Client: A tryptophan sits on a helix in the site my nanobody faces, with several acidic residues nearby. The target is a type II toxin-antitoxin system RelE/ParE family toxin from Actinomycetota.

Target: MNPTDVELHDEIEAWLSRLGQRDWDRVAVIIDRLATSGAAVRMPLSRSLGDGLFELRFTLRQTARRITYRFTKDGRIVLLTTFRKQRGNERHEVARAKRVAAQCAIEYP

Starting nanobody: QVQLQESGGGLVQPGGSLRLSCAASGFTFRRYYMSWVRQAPEKGLEWVSTISSKEWIIYYKDSVKGRFTVSRDNAKNTLYLQMNSLKPEDAAQYYCARVILLSEYRGVPDDILRGQGTQVTVSS

A model of the two together, with the target as the first chain:
Amino acid sequence: MNPTDVELHDEIEAWLSRLGQRDWDRVAVIIDRLATSGAAVRMPLSRSLGDGLFELRFTLRQTARRITYRFTKDGRIVLLTTFRKQRGNERHEVARAKRVAAQCAIEYP
Amino acid sequence: QVQLQESGGGLVQPGGSLRLSCAASGFTFRRYYMSWVRQAPEKGLEWVSTISSKEWIIYYKDSVKGRFTVSRDNAKNTLYLQMNSLKPEDAAQYYCARVILLSEYRGVPDDILRGQGTQVTVSS
Repeated sequence: MNPTDVELHDEIEAWLSRLGQRDWDRVAVIIDRLATSGAAVRMPLSRSLGDGLFELRFTLRQTARRITYRFTKDGRIVLLTTFRKQRGNERHEVARAKRVAAQCAIEYP
Repeated sequence: QVQLQESGGGLVQPGGSLRLSCAASGFTFRRYYMSWVRQAPEKGLEWVSTISSKEWIIYYKDSVKGRFTVSRDNAKNTLYLQMNSLKPEDAAQYYCARVILLSEYRGVPDDILRGQGTQVTVSS
């Protein structure tokens, strides 16, 4: 089975461009794991956030990192937002990710 | 159907320049990282350069850094490689490739989709 096509939204590409090589390599493996598993990816790596939105869950530099994503109608994956998990910030970051996802869905149903 | 067509190769003297082009069709070009790889006679494929979909991330093999410039025109579905200060060791068949897995961005992908290539020859 071929890997699922993964598109990086502007926020994700910008964030990746700021990573050092070691961090980049670690994140690339995680994103590729999503690409090779597609819709079959499950906890603890991925969690549903409702409304067709999902998050990748991993540790980077000893901190919890999240990348939110959605599936397009034609089966591609779009990575939308990223944030460091902090005490009390998840509700705000999920709401933001849902707004980005809604805008993305207008452009890429 | 995914198609990649390389062009712009030729014969140059050491120190010369060439600009390679890669015309892409059959996929949404602007959404993919793209790479240049090359193959010299009796050698395996060698990664040369990778450019992200938005051009914010660009990597080069150490031996070509400062001499080669990768770029893309997403409106024309075209990838480019400007090669300056060419050396005999740069002589090879050059291929563009679509990057499918990010971990392959600085290497030759295991499942490479490439065109027929374009020959670069450097001779005195």

Consultant: That is the target's Trp24, numbering each chain sequentially rather than by an antibody scheme. All structures and binding effects here are computed predictions, not measurements. Each mutant is compared with the parent, the best design so far.

Client: What does R31N do in the binder's CDR1?

Consultant: It is predicted to diminish binding. Arg31 lies against target Glu7, Arg76 and Tyr108, forming a salt bridge with Glu7 despite Arg76's nearby positive charge. With asparagine, the binder cannot be placed reliably.

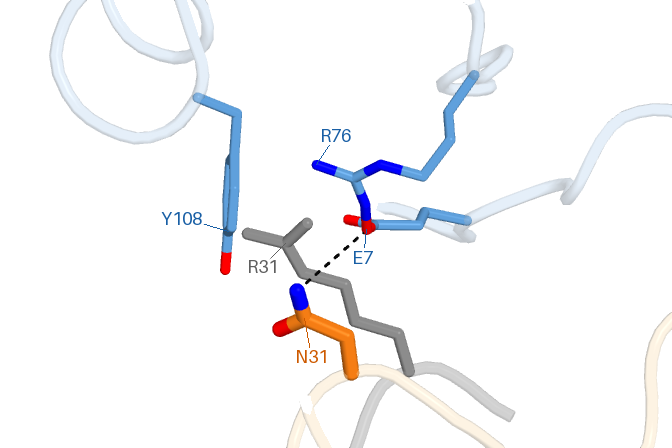
R31N is shown with the old side chain gray, the new one orange, and target Glu7, Arg76 and Tyr108 blue. The close-ups each come from a single predicted structure, whose polar contacts are dashed; some don't hold up in repeat predictions, and the text doesn't count them.

Client: And R31K, which keeps the charge?

Consultant: Predicted affinity falls here too, and the binding geometry is uncertain. Positive charge alone apparently cannot stand in for arginine.

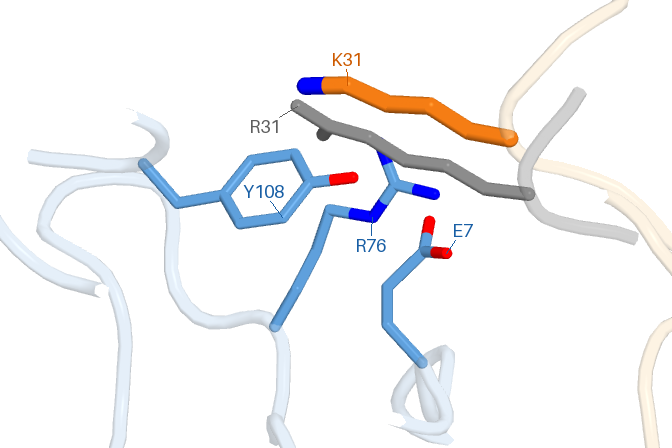
R31K appears with target Glu7, Arg76 and Tyr108.

Client: What about S103N in CDR3?

Consultant: Predicted binding is about the same. Ser103 hydrogen-bonds to target Asp32 through both backbone and side chain, while asparagine keeps only the backbone bond. Binder Arg31 also loses its salt bridge, so neither lost interaction seems essential.

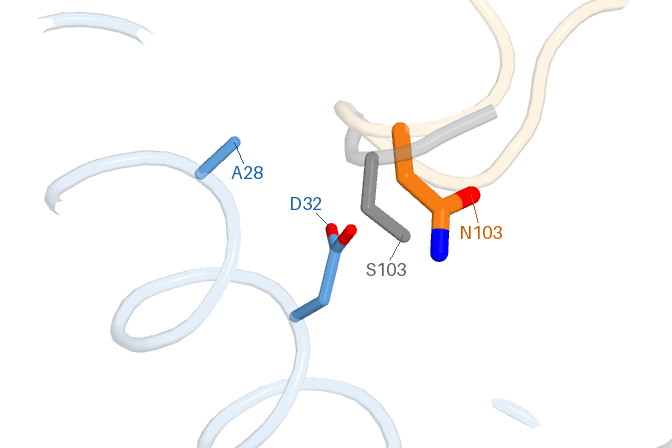
S103N is drawn beside target Ala28 and Asp32.

Client: Y105N, in the same loop?

Consultant: Predicted affinity holds level. Asparagine rests against target Trp24 as tyrosine does, suggesting that this contact needs no aromatic ring from the binder.

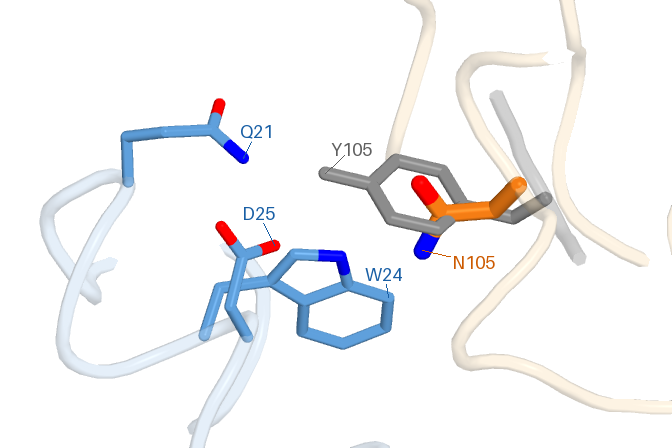
Y105N appears with target Gln21, Trp24 and Asp25.

Client: How does L102S fare?

Consultant: This mutant is predicted to bind far more weakly. Leu102 in CDR3 nestles against target Ala28 and Ile31, with a backbone hydrogen bond to Asp32. Serine yields no dependable complex, probably because a small polar group cannot cover that hydrophobic patch.

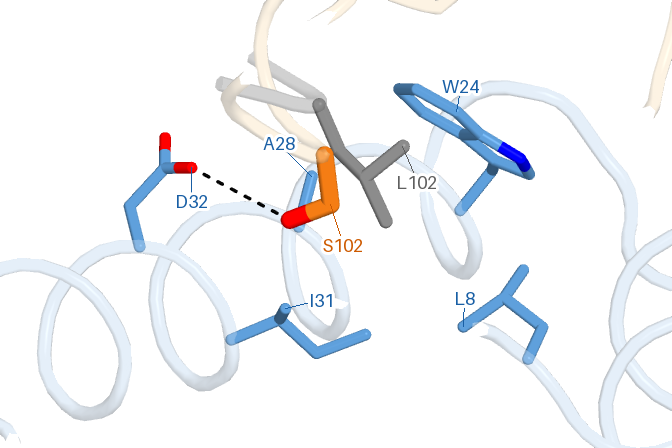
L102S is shown among target Trp24, Ala28, Ile31 and Asp32.

Client: What if R31E reverses the CDR1 charge?

Consultant: Predicted affinity falls, with no trustworthy placement. Repulsion from target Glu7 could contribute, but it would not explain the asparagine and lysine results.

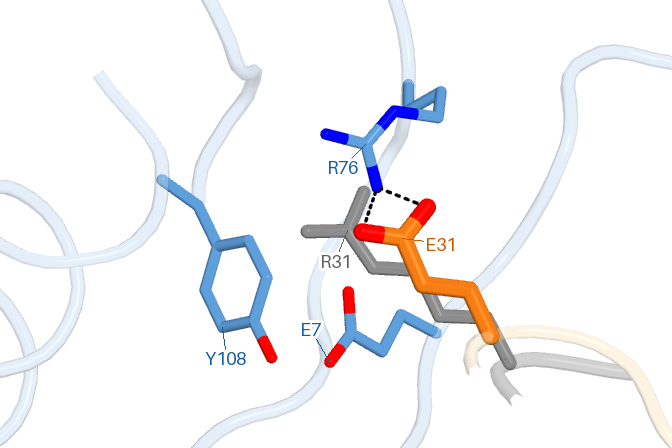
R31E is drawn with target Glu7, Arg76 and Tyr108.

Client: And R31A?

Consultant: It is predicted to bind about as well as the parent, although alanine only grazes target Val6 and Glu7. Arginine's contacts therefore look dispensable, and their loss does not explain why the other replacements fare worse.

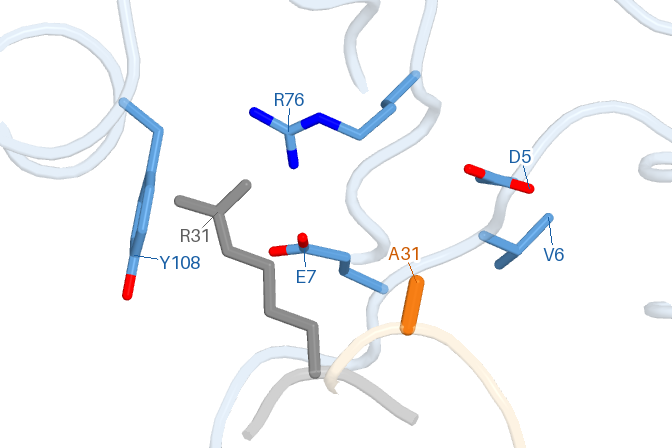
R31A appears with target Val6, Glu7, Arg76 and Tyr108.

Client: Next door, what does R30M do?

Consultant: Predicted binding is essentially unchanged. Arg30's hydrogen bond to target Tyr108 disappears, and methionine finds no lasting partner. Elsewhere, binder Tyr105 gains a hydrogen bond to target Asp25, which may compensate.

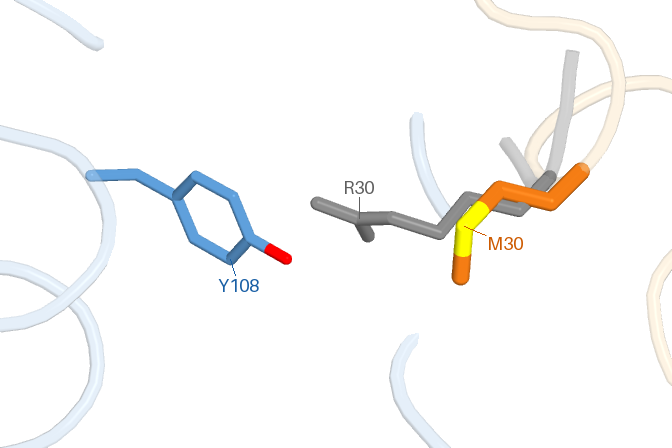
R30M is shown beside target Tyr108.

Client: How about R106E in CDR3?

Consultant: That is predicted to diminish binding sharply. Arg106 leans on target Gln21, whereas the glutamate mutant has no reliable binding arrangement. Target Asp25 is nearby, so repulsion between acids is a plausible cause.

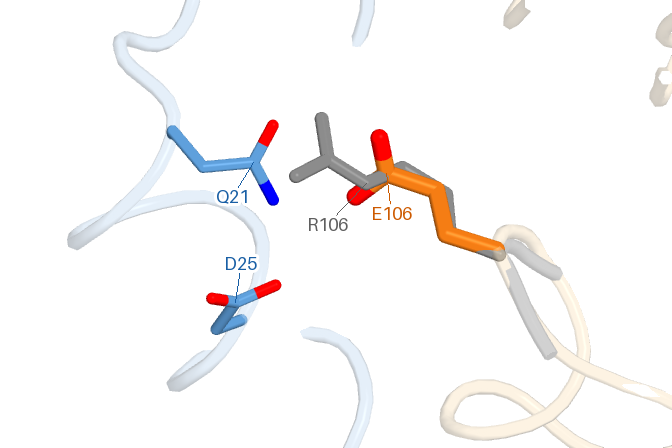
R106E is laid onto the parent's pose, with target Gln21 and Asp25.

Client: Does Y32F matter in CDR1?

Consultant: Predicted affinity hardly moves. The ring stays against target Asp5 while the hydrogen bond to it goes, so the hydroxyl seems to add little. The starting design remains the parent.

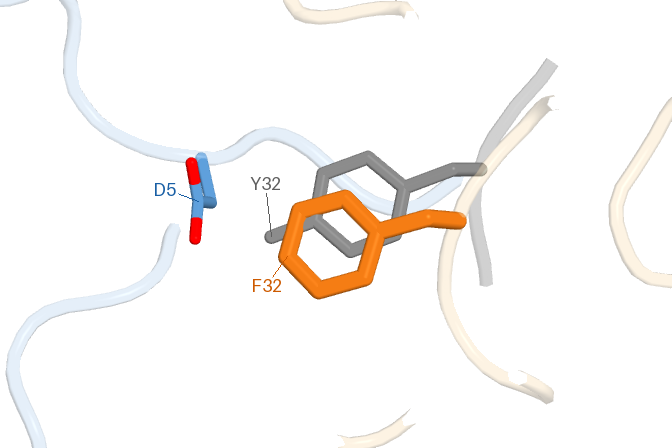
Y32F is drawn beside target Asp5.

Client: What happens with Y105V?

Consultant: It is predicted to boost binding greatly, and this mutant becomes the parent. Valine keeps the contact with target Trp24, and Ile57 in the binder's CDR2 now reaches that tryptophan too. A compact hydrophobic residue may let both loops close around the ring. Asparagine is also small but polar, which could be why it brings no gain.

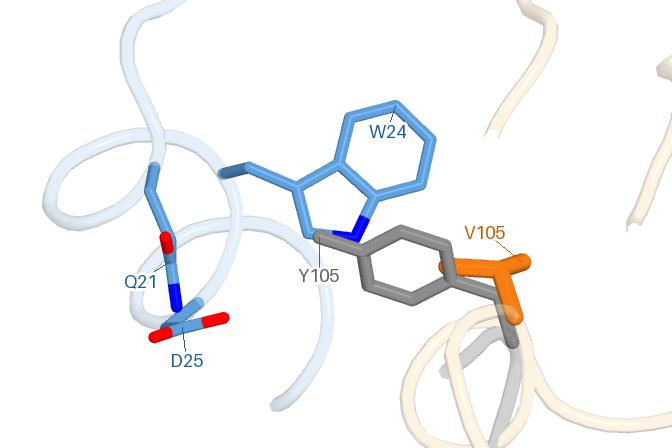
Y105V appears with target Gln21, Trp24 and Asp25.

Client: On that parent, what does I100W do in CDR3?

Consultant: Predicted binding stays level, so the edit is not kept. Tryptophan touches target Pro3 just as isoleucine does. Binder Leu102 gains a backbone hydrogen bond to target Trp24, without evident net benefit.

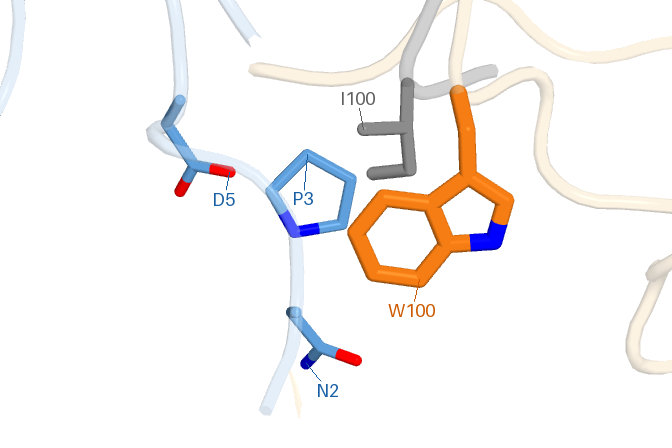
I100W is shown with target Asn2, Pro3 and Asp5.

Client: And Y32R?

Consultant: There is no real change in predicted affinity. A salt bridge to target Asp5 replaces tyrosine's hydrogen bond and packing. Meanwhile, binder Arg31 leaves target Arg76 and gives up its Glu7 bridge, pairing with target Glu107 and hydrogen-bonding to Tyr108. These exchanges seem to cancel, and Tyr32 stays.

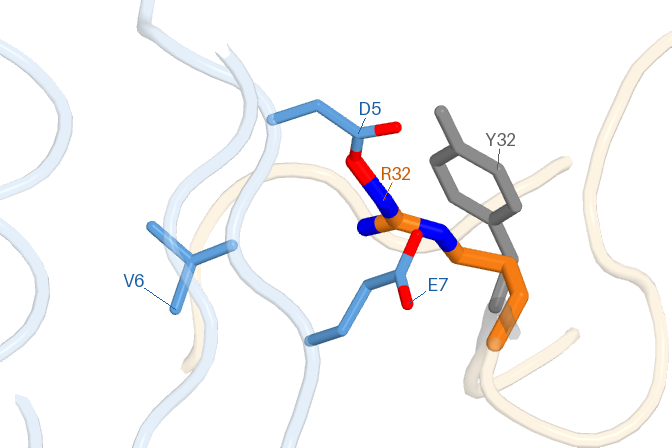
Y32R is drawn with target Asp5, Val6 and Glu7.

Client: What about K54D in CDR2?

Consultant: Predicted affinity falls steeply. Lys54 lies along target Asp10 and Glu13, with a salt bridge to the former and a backbone hydrogen bond to the latter. Aspartate leaves no credible docked structure, probably because it brings negative charge to an acidic patch.

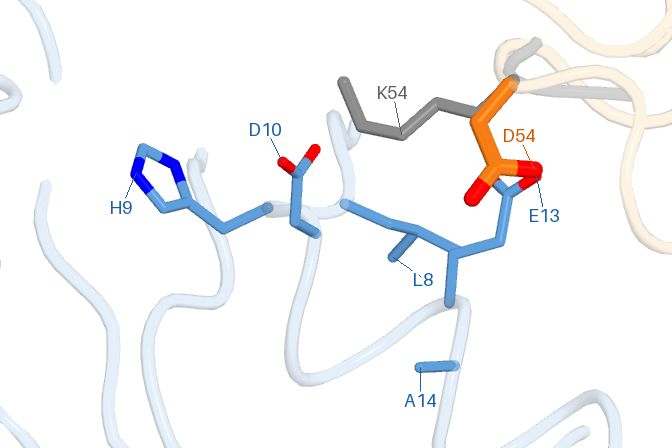
K54D is laid onto the parent's pose, near target Asp10 and Glu13.

Client: And the neutral K54N?

Consultant: It is predicted to bind more weakly, though the drop is smaller. Asparagine hydrogen-bonds to target Glu13 but loses the packing and the Asp10 salt bridge. Together, these mutants suggest a preference for positive over neutral, and neutral over negative.

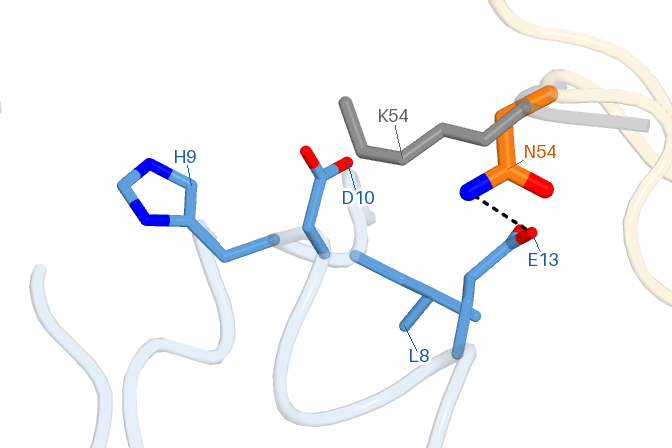
K54N appears with target Leu8, His9, Asp10 and Glu13.

Client: What does I100L do?

Consultant: Predicted affinity rises, and the edit joins Y105V in the parent. Leucine still meets target Pro3, and binder Leu102 gains a backbone hydrogen bond to target Trp24. I100W produces that bond without any gain, so the contacts alone do not explain this. Leucine's shape may simply fit better.

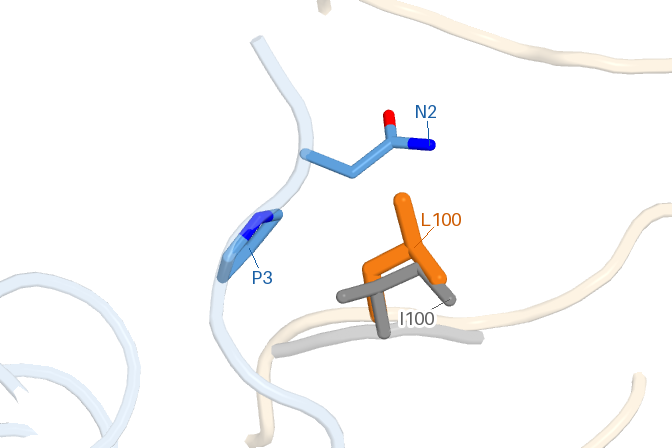
I100L is shown beside target Asn2 and Pro3.

Client: How does Y33F fare in CDR1?

Consultant: This mutant is predicted to bind more tightly and becomes the parent. Both rings sit against target Leu8 and Trp24, so no new contact accounts for it. Removing the hydroxyl may spare the cost of burying a polar group among hydrophobic ones.

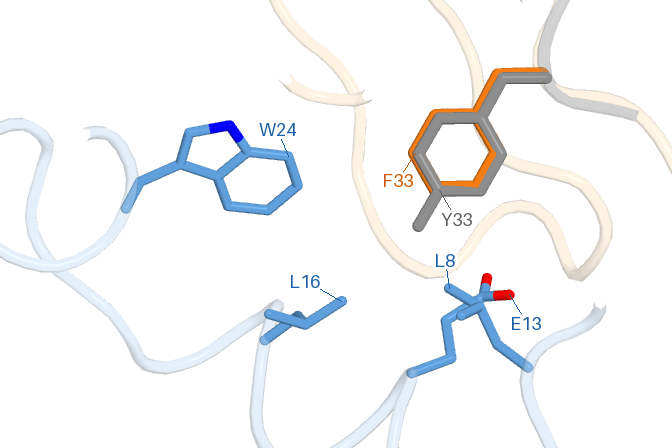
Y33F is drawn with target Leu8, Glu13, Leu16 and Trp24.

Client: Which design is best overall?

Consultant: Y33F/I100L/Y105V, which is predicted to bind far more tightly than the start and has a confidently modelled interface.

Its sequence: QVQLQESGGGLVQPGGSLRLSCAASGFTFRRYFMSWVRQAPEKGLEWVSTISSKEWIIYYKDSVKGRFTVSRDNAKNTLYLQMNSLKPEDAAQYYCARVLLLSEVRGVPDDILRGQGTQVTVSS

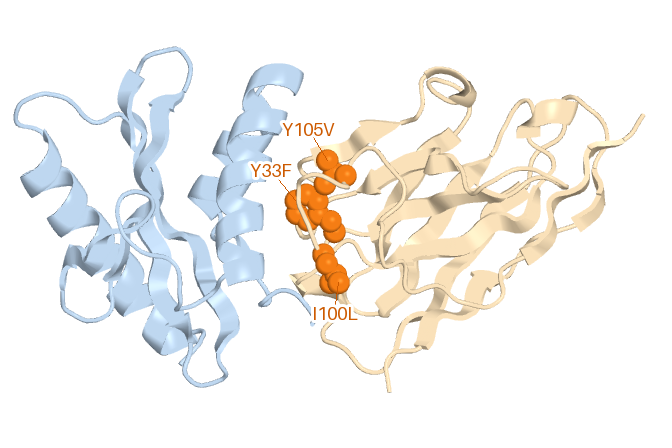
The whole final complex shows the target in pale blue, the binder in pale orange, and the Y33F/I100L/Y105V side chains as orange spheres.

Client: So what does this target want from a binder?

Consultant: The predictions favor a snug hydrophobic cluster around target Trp24, built from binder Phe33, Ile57, Leu102 and a compact Val105. Leu102 also covers target Ala28 and Ile31, while leucine is the preferred residue of those tried at binder position 100, against target Pro3.

Around that cluster, they favor positive side chains facing the target's acids: binder Lys54 pairs with Asp10, and in the final model binder Arg106 pairs with Asp25. The CDR3 backbone hydrogen-bonds to target Asp32. Binder positions 30, 32 and 103 tolerate the replacements tried, and position 31 accepts arginine or alanine.

They argue against asparagine, lysine or glutamate at binder position 31, and against neutralizing Lys54 with asparagine. Above all, they disfavor an acid at binder position 54 or 106, or a small polar residue in place of Leu102.